A binder for this site on a GIY-YIG domain-containing protein from Peptoniphilaceae faces a mixed chemical problem. Strands, helices and a short loop present apolar side chains among charged groups and backbone amides, and any polar group stripped of water needs a new partner.

The target sequence was: MYYLYILECADKSLYTGITNDFSKRIKMHNNGKASKYTRARLPVNYVFMKKIDNKSDALKLEIKTKKLTRDDKLKLINSNENEINEILKKA

The starting nanobody (VHH) was: AVQLQASGGGFVQPGGSLRLSCAASGFTFTILTMGWFRQAPGKEREFVSAINWNNGRTYYADSVKGRFTISRDNSKNTVYLQMNSLRAEDTATYYCAASHLTFMTTADDVDYWGQGTQVTVSS

Co-folded model of the target and the binder:
């Protein structure tokens, strides 16, 4: 089972990733062991989490989500389930 | 571990009101959604309402829209369900629920369940 996630960093920037273990992944981020980007902007918190059936689909959605503008990422975070699917389908 | 303690159930006449509370202990920043499900005798557990922890967005089942209001107090890690205009069909065991997902609308989305609190609406 994979998850597409978005973090809000301390500077309010948004970081997109995927994981199969979100509890471990957030600890790695906040311990400075995951990404140079988030390490410079601690602490970080999840603001979006979506279950994805397999790794291949999660990787595709990660690429699409990383291409979104900040405004579109904020729409994603604040959207209902149907709007989330539409945003990710179009990306 | 996350533990959910629900309270506020009881007996009420049709048209009456009740307020349910659910306090979370062991709460982690990885929980994104809290809310309520209910189960009437002989029926499956069904979604009632949820609130997103970070942005405060609320969701309601159609059967309760306009009558129930979910709210939260982040300082107490607590969610509330204000139930107005209660009907006999609202009689059920109400369960507090929490999820790591942005949307919690089916029982399969739930990561943590509280113990039930009984709500009985009868004349």

All structures and effects on binding were computed, and are presumably reasonable estimates rather than measurements. Numbering is sequential along each chain and follows no antibody scheme.

Initially, the binder's CDR1 lay against target I26, Y46, F48 and M49, while CDR2 reached Y46 and N78 to N80. CDR3 spanned the target's strands and neighbouring helices. Each mutant was made from, and compared with, the best design so far, termed the parent.

## L32W/F103H

Predicted binding fell far below the parent's after L32W/F103H. Binder L32 had rested on target Y46, F48 and M49, and binder F103 on target S79, N80, E81 and I84, but the mutant could not be placed reliably. Tryptophan may have crowded the strand, or histidine weakened apolar packing.

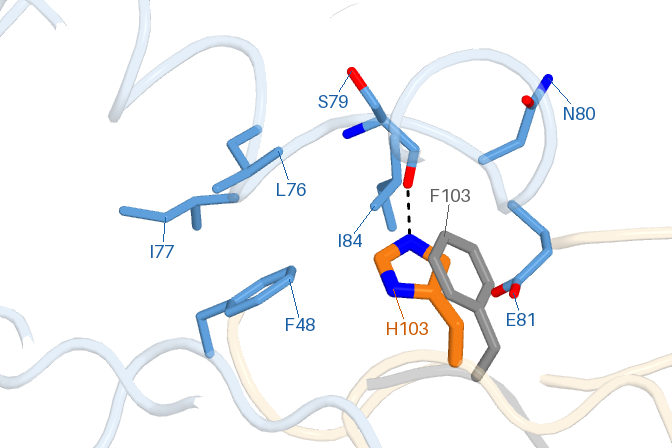
F103H near target S79, N80, E81 and I84, with the old side chain gray, the new one orange and target residues blue. Here and below, any dashes link polar atoms that lie close in one sampled model; only those that persist from model to model count as bonds in the text.

## T102Y

With T102Y, the complex was expected to form far less readily, and no dependable pose emerged. Binder T102 had touched target F48 and hydrogen-bonded to the M49 backbone through both its main chain and its hydroxyl. Tyrosine was probably too large for this close pairing.

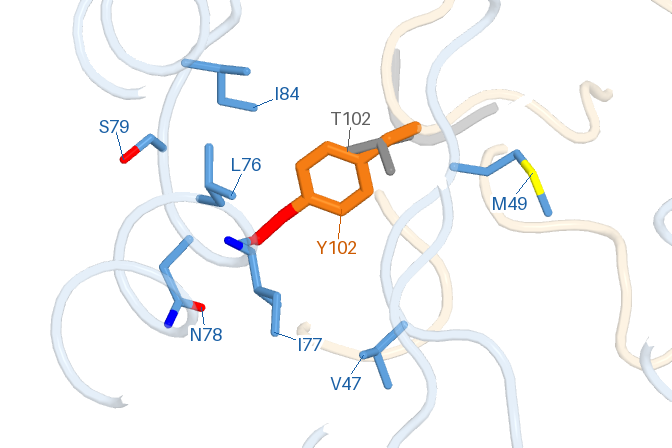
T102Y near target V47, M49 and I77.

## T58A/F103V

T58A/F103V performed better in the prediction and became the parent. Binder position 58 made no steady contact before or after. V103 kept target N80 and E81 while giving up S79 and I84, so a compact side chain may have suited this loop, although neither substitution was tested alone.

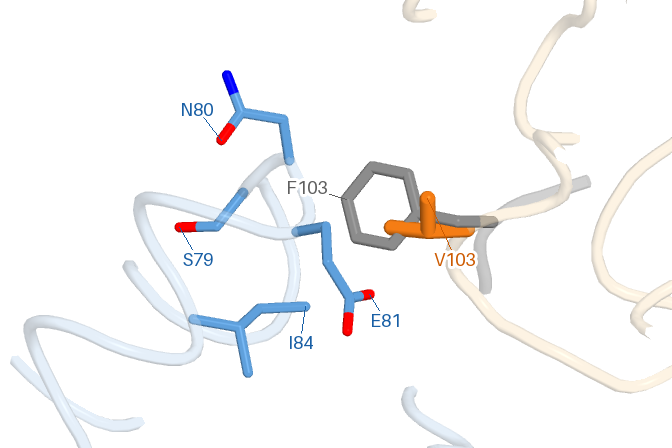
F103V beside target S79, N80, E81 and I84.

## T30G/V103F

T30G/V103F ranked below the parent for predicted binding. Phenylalanine regained target S79 and I84, but binder residues 30 and 32 both lost target Y46. Glycine may have loosened CDR1, or the restored ring may itself have been unfavorable.

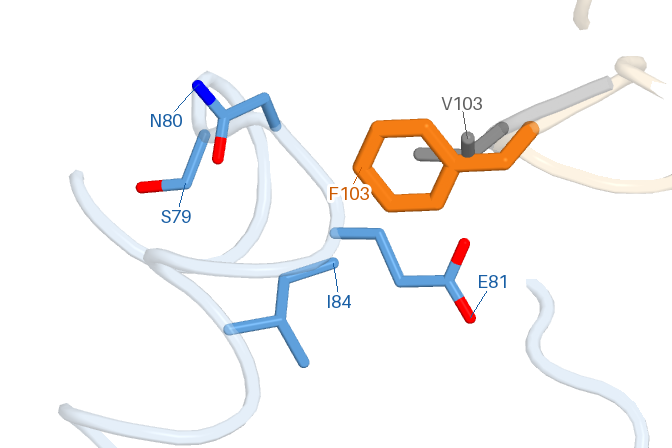
V103F beside target S79, N80, E81 and I84.

## L101E/T102E

Modelled binding dropped steeply after L101E/T102E, leaving no credible pose. Binder L101 had lain against target Y3, M49, K50 and K51, next to the strand pairing made by binder T102. Burying adjacent carboxylates there would probably carry a heavy desolvation cost.

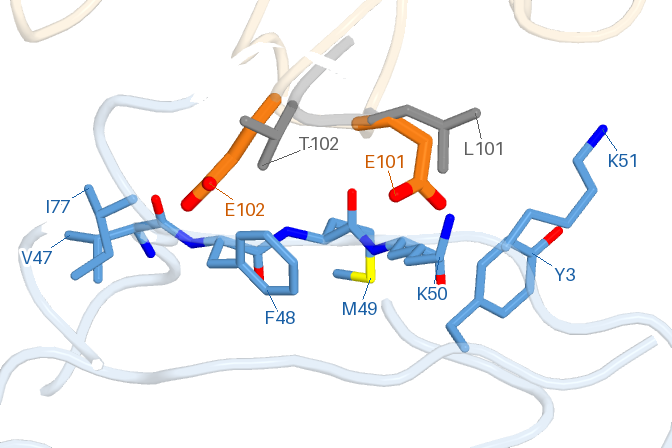
L101E/T102E laid onto the parent's pose, near target Y3, F48, M49 and K51.

## R57Y/T102I

R57Y/T102I was predicted to make the complex form much less readily, and its geometry was uncertain. Binder R57 had hydrogen-bonded to the target N78 backbone and formed a salt bridge with E83. Tyrosine lacks that charge, and isoleucine lacks the hydroxyl that reached target M49, so either loss could have mattered.

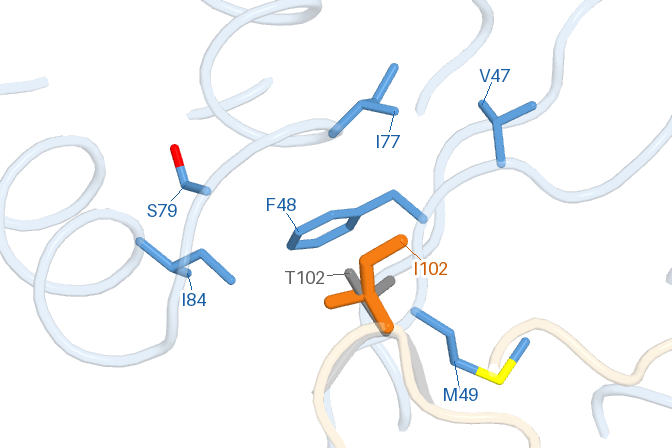
T102I near target V47, F48 and M49.

## V103Y/D108S

V103Y/D108S fared worse than the parent in the model. Despite its size, Y103 reached only target N80 and E81, as valine had. The backbone hydrogen bond from binder residue 108 to target K51 dwindled to a marginal contact, which may have contributed.

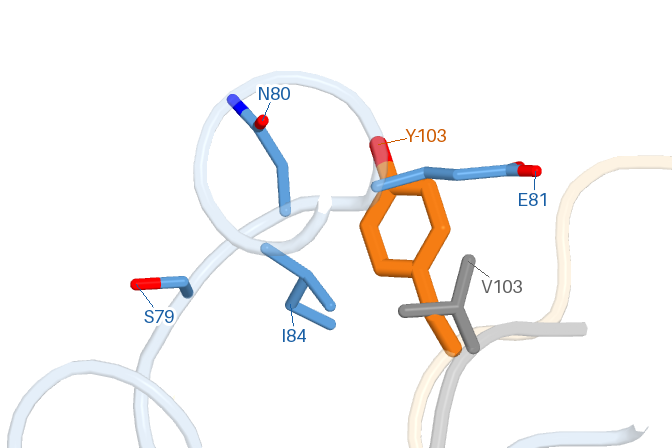
V103Y beside target S79, N80, E81 and I84.

## N55D/R57Y

N55D/R57Y ranked far below the parent for computed binding and had no reliable pose. Both original residues had hydrogen-bonded to target N78. Adding an acid while removing arginine plausibly made CDR2 a poorer partner for the region around target E83.

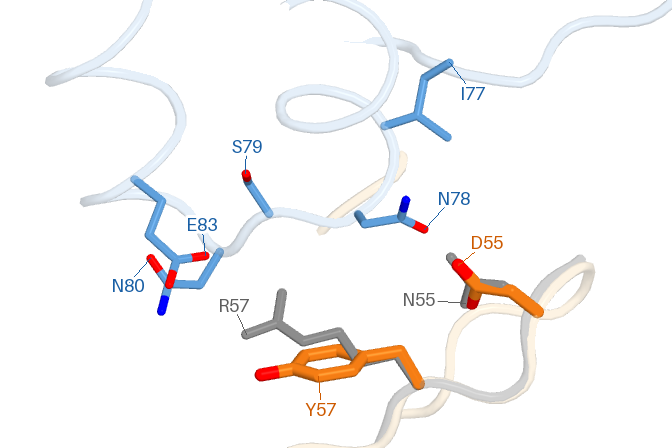
N55D/R57Y laid onto the parent's pose, near target N78, S79 and E83.

## L32F/L101K

Predicted binding declined sharply after L32F/L101K, and the binder could not be positioned with confidence. The leucines had together covered target Y3 and the stretch from Y46 to K51. Added bulk at 32 or a positive charge near the target's lysines could each have disrupted this packing.

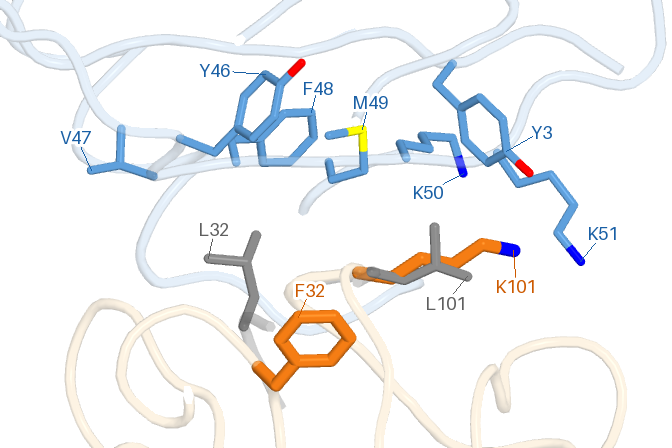
L32F/L101K laid onto the parent's pose, near target Y3, F48, M49 and K51.

## R57L/L101H

With R57L/L101H, the complex was expected to assemble far less readily, and no trustworthy arrangement was found. Leucine cannot reproduce arginine's polar bonds to target N78 and E83, while histidine was probably a poorer match than leucine for target Y3 and M49.

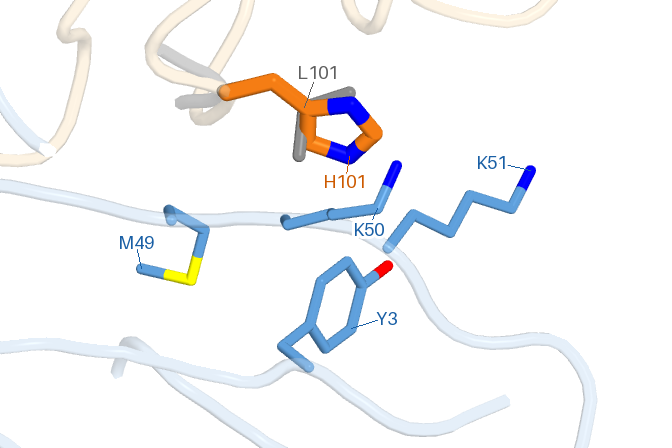
L101H beside target Y3, M49, K50 and K51.

## N52K/N54R

N52K/N54R outperformed the parent in the prediction and was carried forward. Both asparagines had only grazed the target. K52 now hydrogen-bonded to the target S79 backbone, and R54 formed a salt bridge with target E8 while resting on V47. The longer cationic side chains apparently reached new partners, although binder R57 stopped packing against target N78.

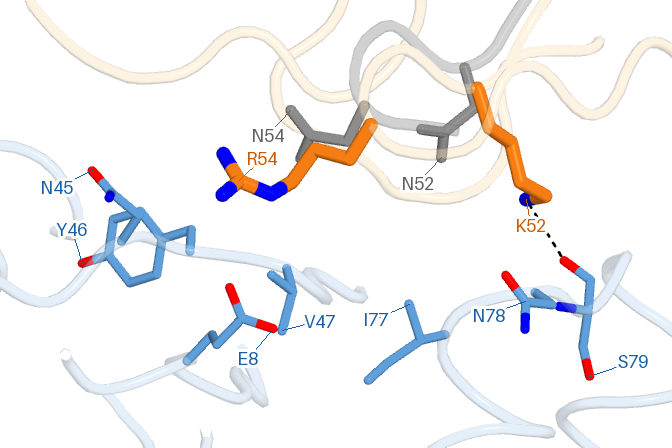
N52K/N54R near target E8, V47 and S79.

## F29R

F29R ranked about level with the parent for predicted binding and was not retained. Phenylalanine had contacted target I26, whereas arginine only brushed N45 and Y46, suggesting that the aromatic contact contributed little.

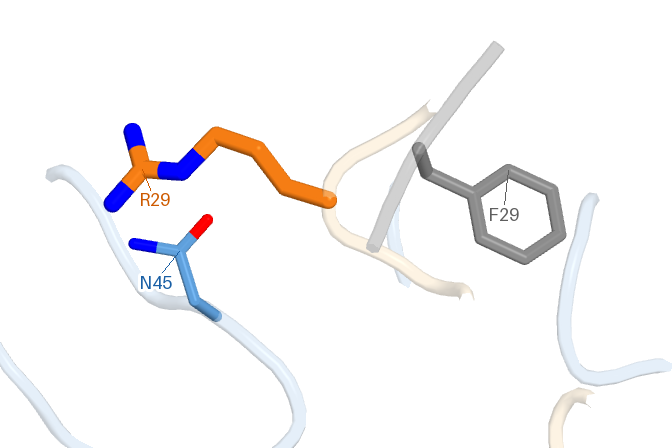
F29R near target N45, with the parent laid onto the new pose.

## N55W

Modelled binding rose after N55W, and this mutant became the parent. A hydrogen bond to target N78 gave way to packing against V47, I77 and N78, and binder R57 again packed against N78. Covering this partly apolar patch with an indole was probably worth more than the lost bond.

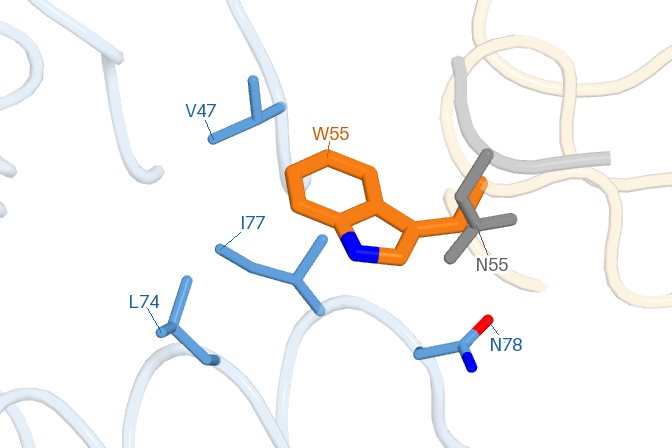
N55W among target V47, L74, I77 and N78.

## L32F

L32F was expected to make the complex form far less readily. Leucine had fitted against target V47, F48 and M49, whereas the mutant had no dependable pose. This isolated substitution suggested too little room for a rigid ring, consistent with both earlier mutants that were aromatic here.

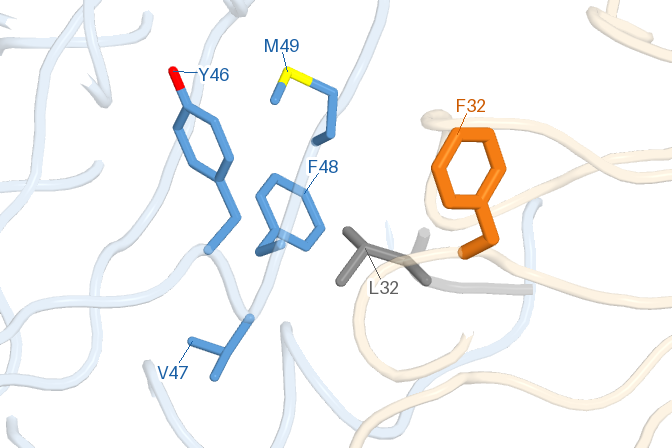
L32F beside target Y46, V47, F48 and M49.

## R54M/H100S

In the model, R54M/H100S did worse than the parent. Methionine kept target V47 but lost the E8 salt bridge, and binder W55 lost its contact with V47. S100 still touched target F22, now joined by binder T30. The missing charge was a plausible cause, though it was not isolated.

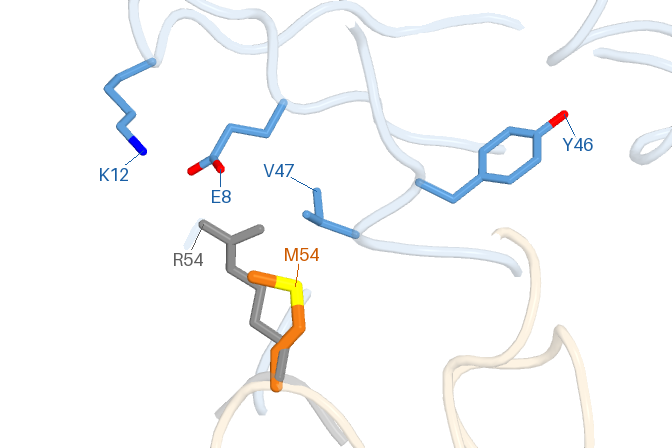
R54M near target E8, K12, Y46 and V47.

## F29E

F29E ranked roughly equal to the parent for computed binding and was set aside. Both side chains merely skimmed target N45, and binder W55 lost target V47 without evident cost. Tolerance of either charge suggested that position 29 was peripheral.

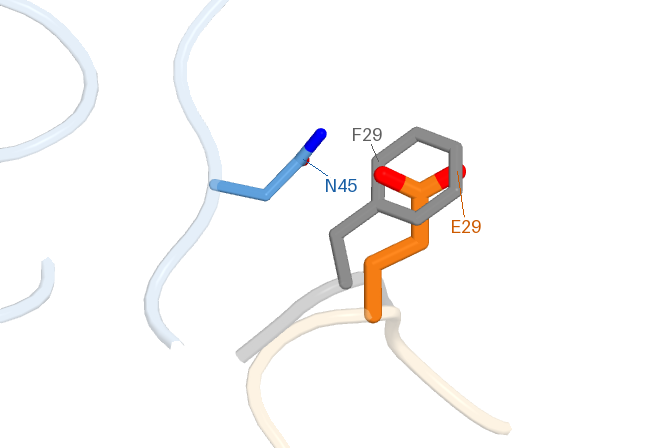
F29E near target N45.

## Y59D/D108S

Predicted binding increased after Y59D/D108S, and both substitutions were kept. D59 lightly touched target N80, where tyrosine had made no steady contact, and residue 108 went from grazing target K51 to a backbone hydrogen bond with it. Because D108S had earlier accompanied the loss of that bond, the contacts did not clearly explain the gain.

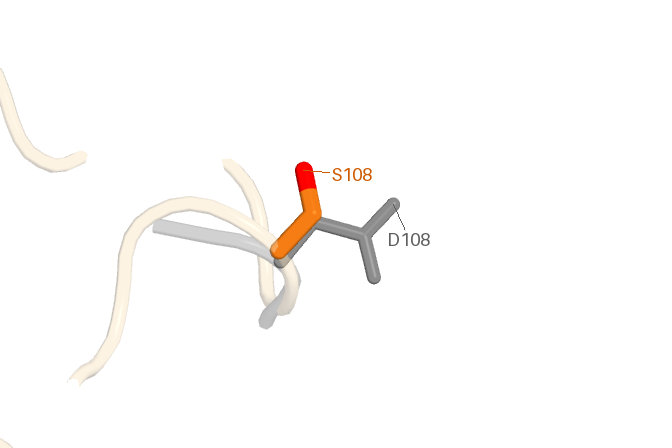
D108S, with no target residue close enough to be drawn.

## T30M

With T30M, the complex was predicted to form about as readily, and the parent was retained. Threonine had rested on target Y46, which methionine scarcely reached, so this contact appeared dispensable.

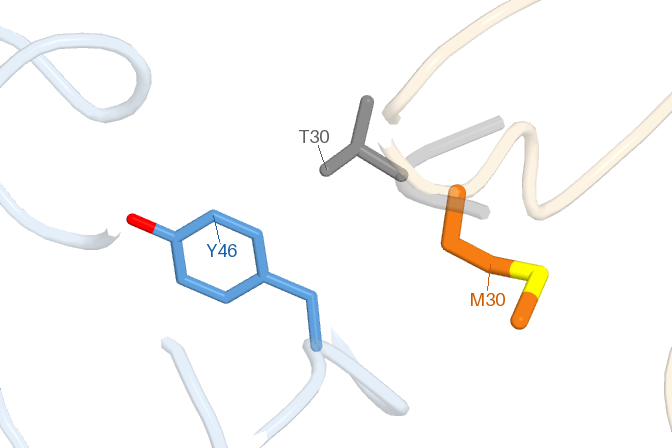
T30M beside target Y46.

## The resulting design

The best design combined N52K/N54R/N55W/T58A/Y59D/F103V/D108S. It ranked far above the start for predicted binding, and its interface was modelled with confidence.

Its sequence was: AVQLQASGGGFVQPGGSLRLSCAASGFTFTILTMGWFRQAPGKEREFVSAIKWRWGRADYADSVKGRFTISRDNSKNTVYLQMNSLRAEDTATYYCAASHLTVMTTASDVDYWGQGTQVTVSS

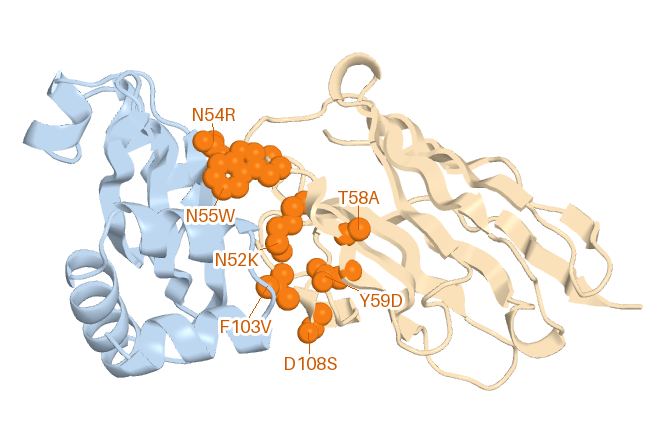
The final complex, with the target pale blue, the binder pale orange and side chains that differ from the start as orange spheres.

Along the target strand from V47 to K51, the predictions favored a close fit. Binder L32 and L101 supplied aliphatic packing, and T102 a small hydroxyl-bearing residue that paired with the target M49 backbone. On either side, binder H100 met target F22, a compact V103 met target N80 and E81, and the S108 backbone bonded to target K51.

In CDR2, they favored long cationic side chains at 52, 54 and 57, reaching target E8, E83 and the backbone of N78 and S79. They also favored tryptophan at 55, which finally lay against target L74, I77 and N78. Binder positions 29 and 30 tolerated the substitutions made singly there.

The clearest features to avoid were aromatic rings at binder positions 32 and 102. Charged or polar residues at 101, rings at 103 and loss of arginine at 54 or 57 were also disfavored, although that evidence came only from paired substitutions.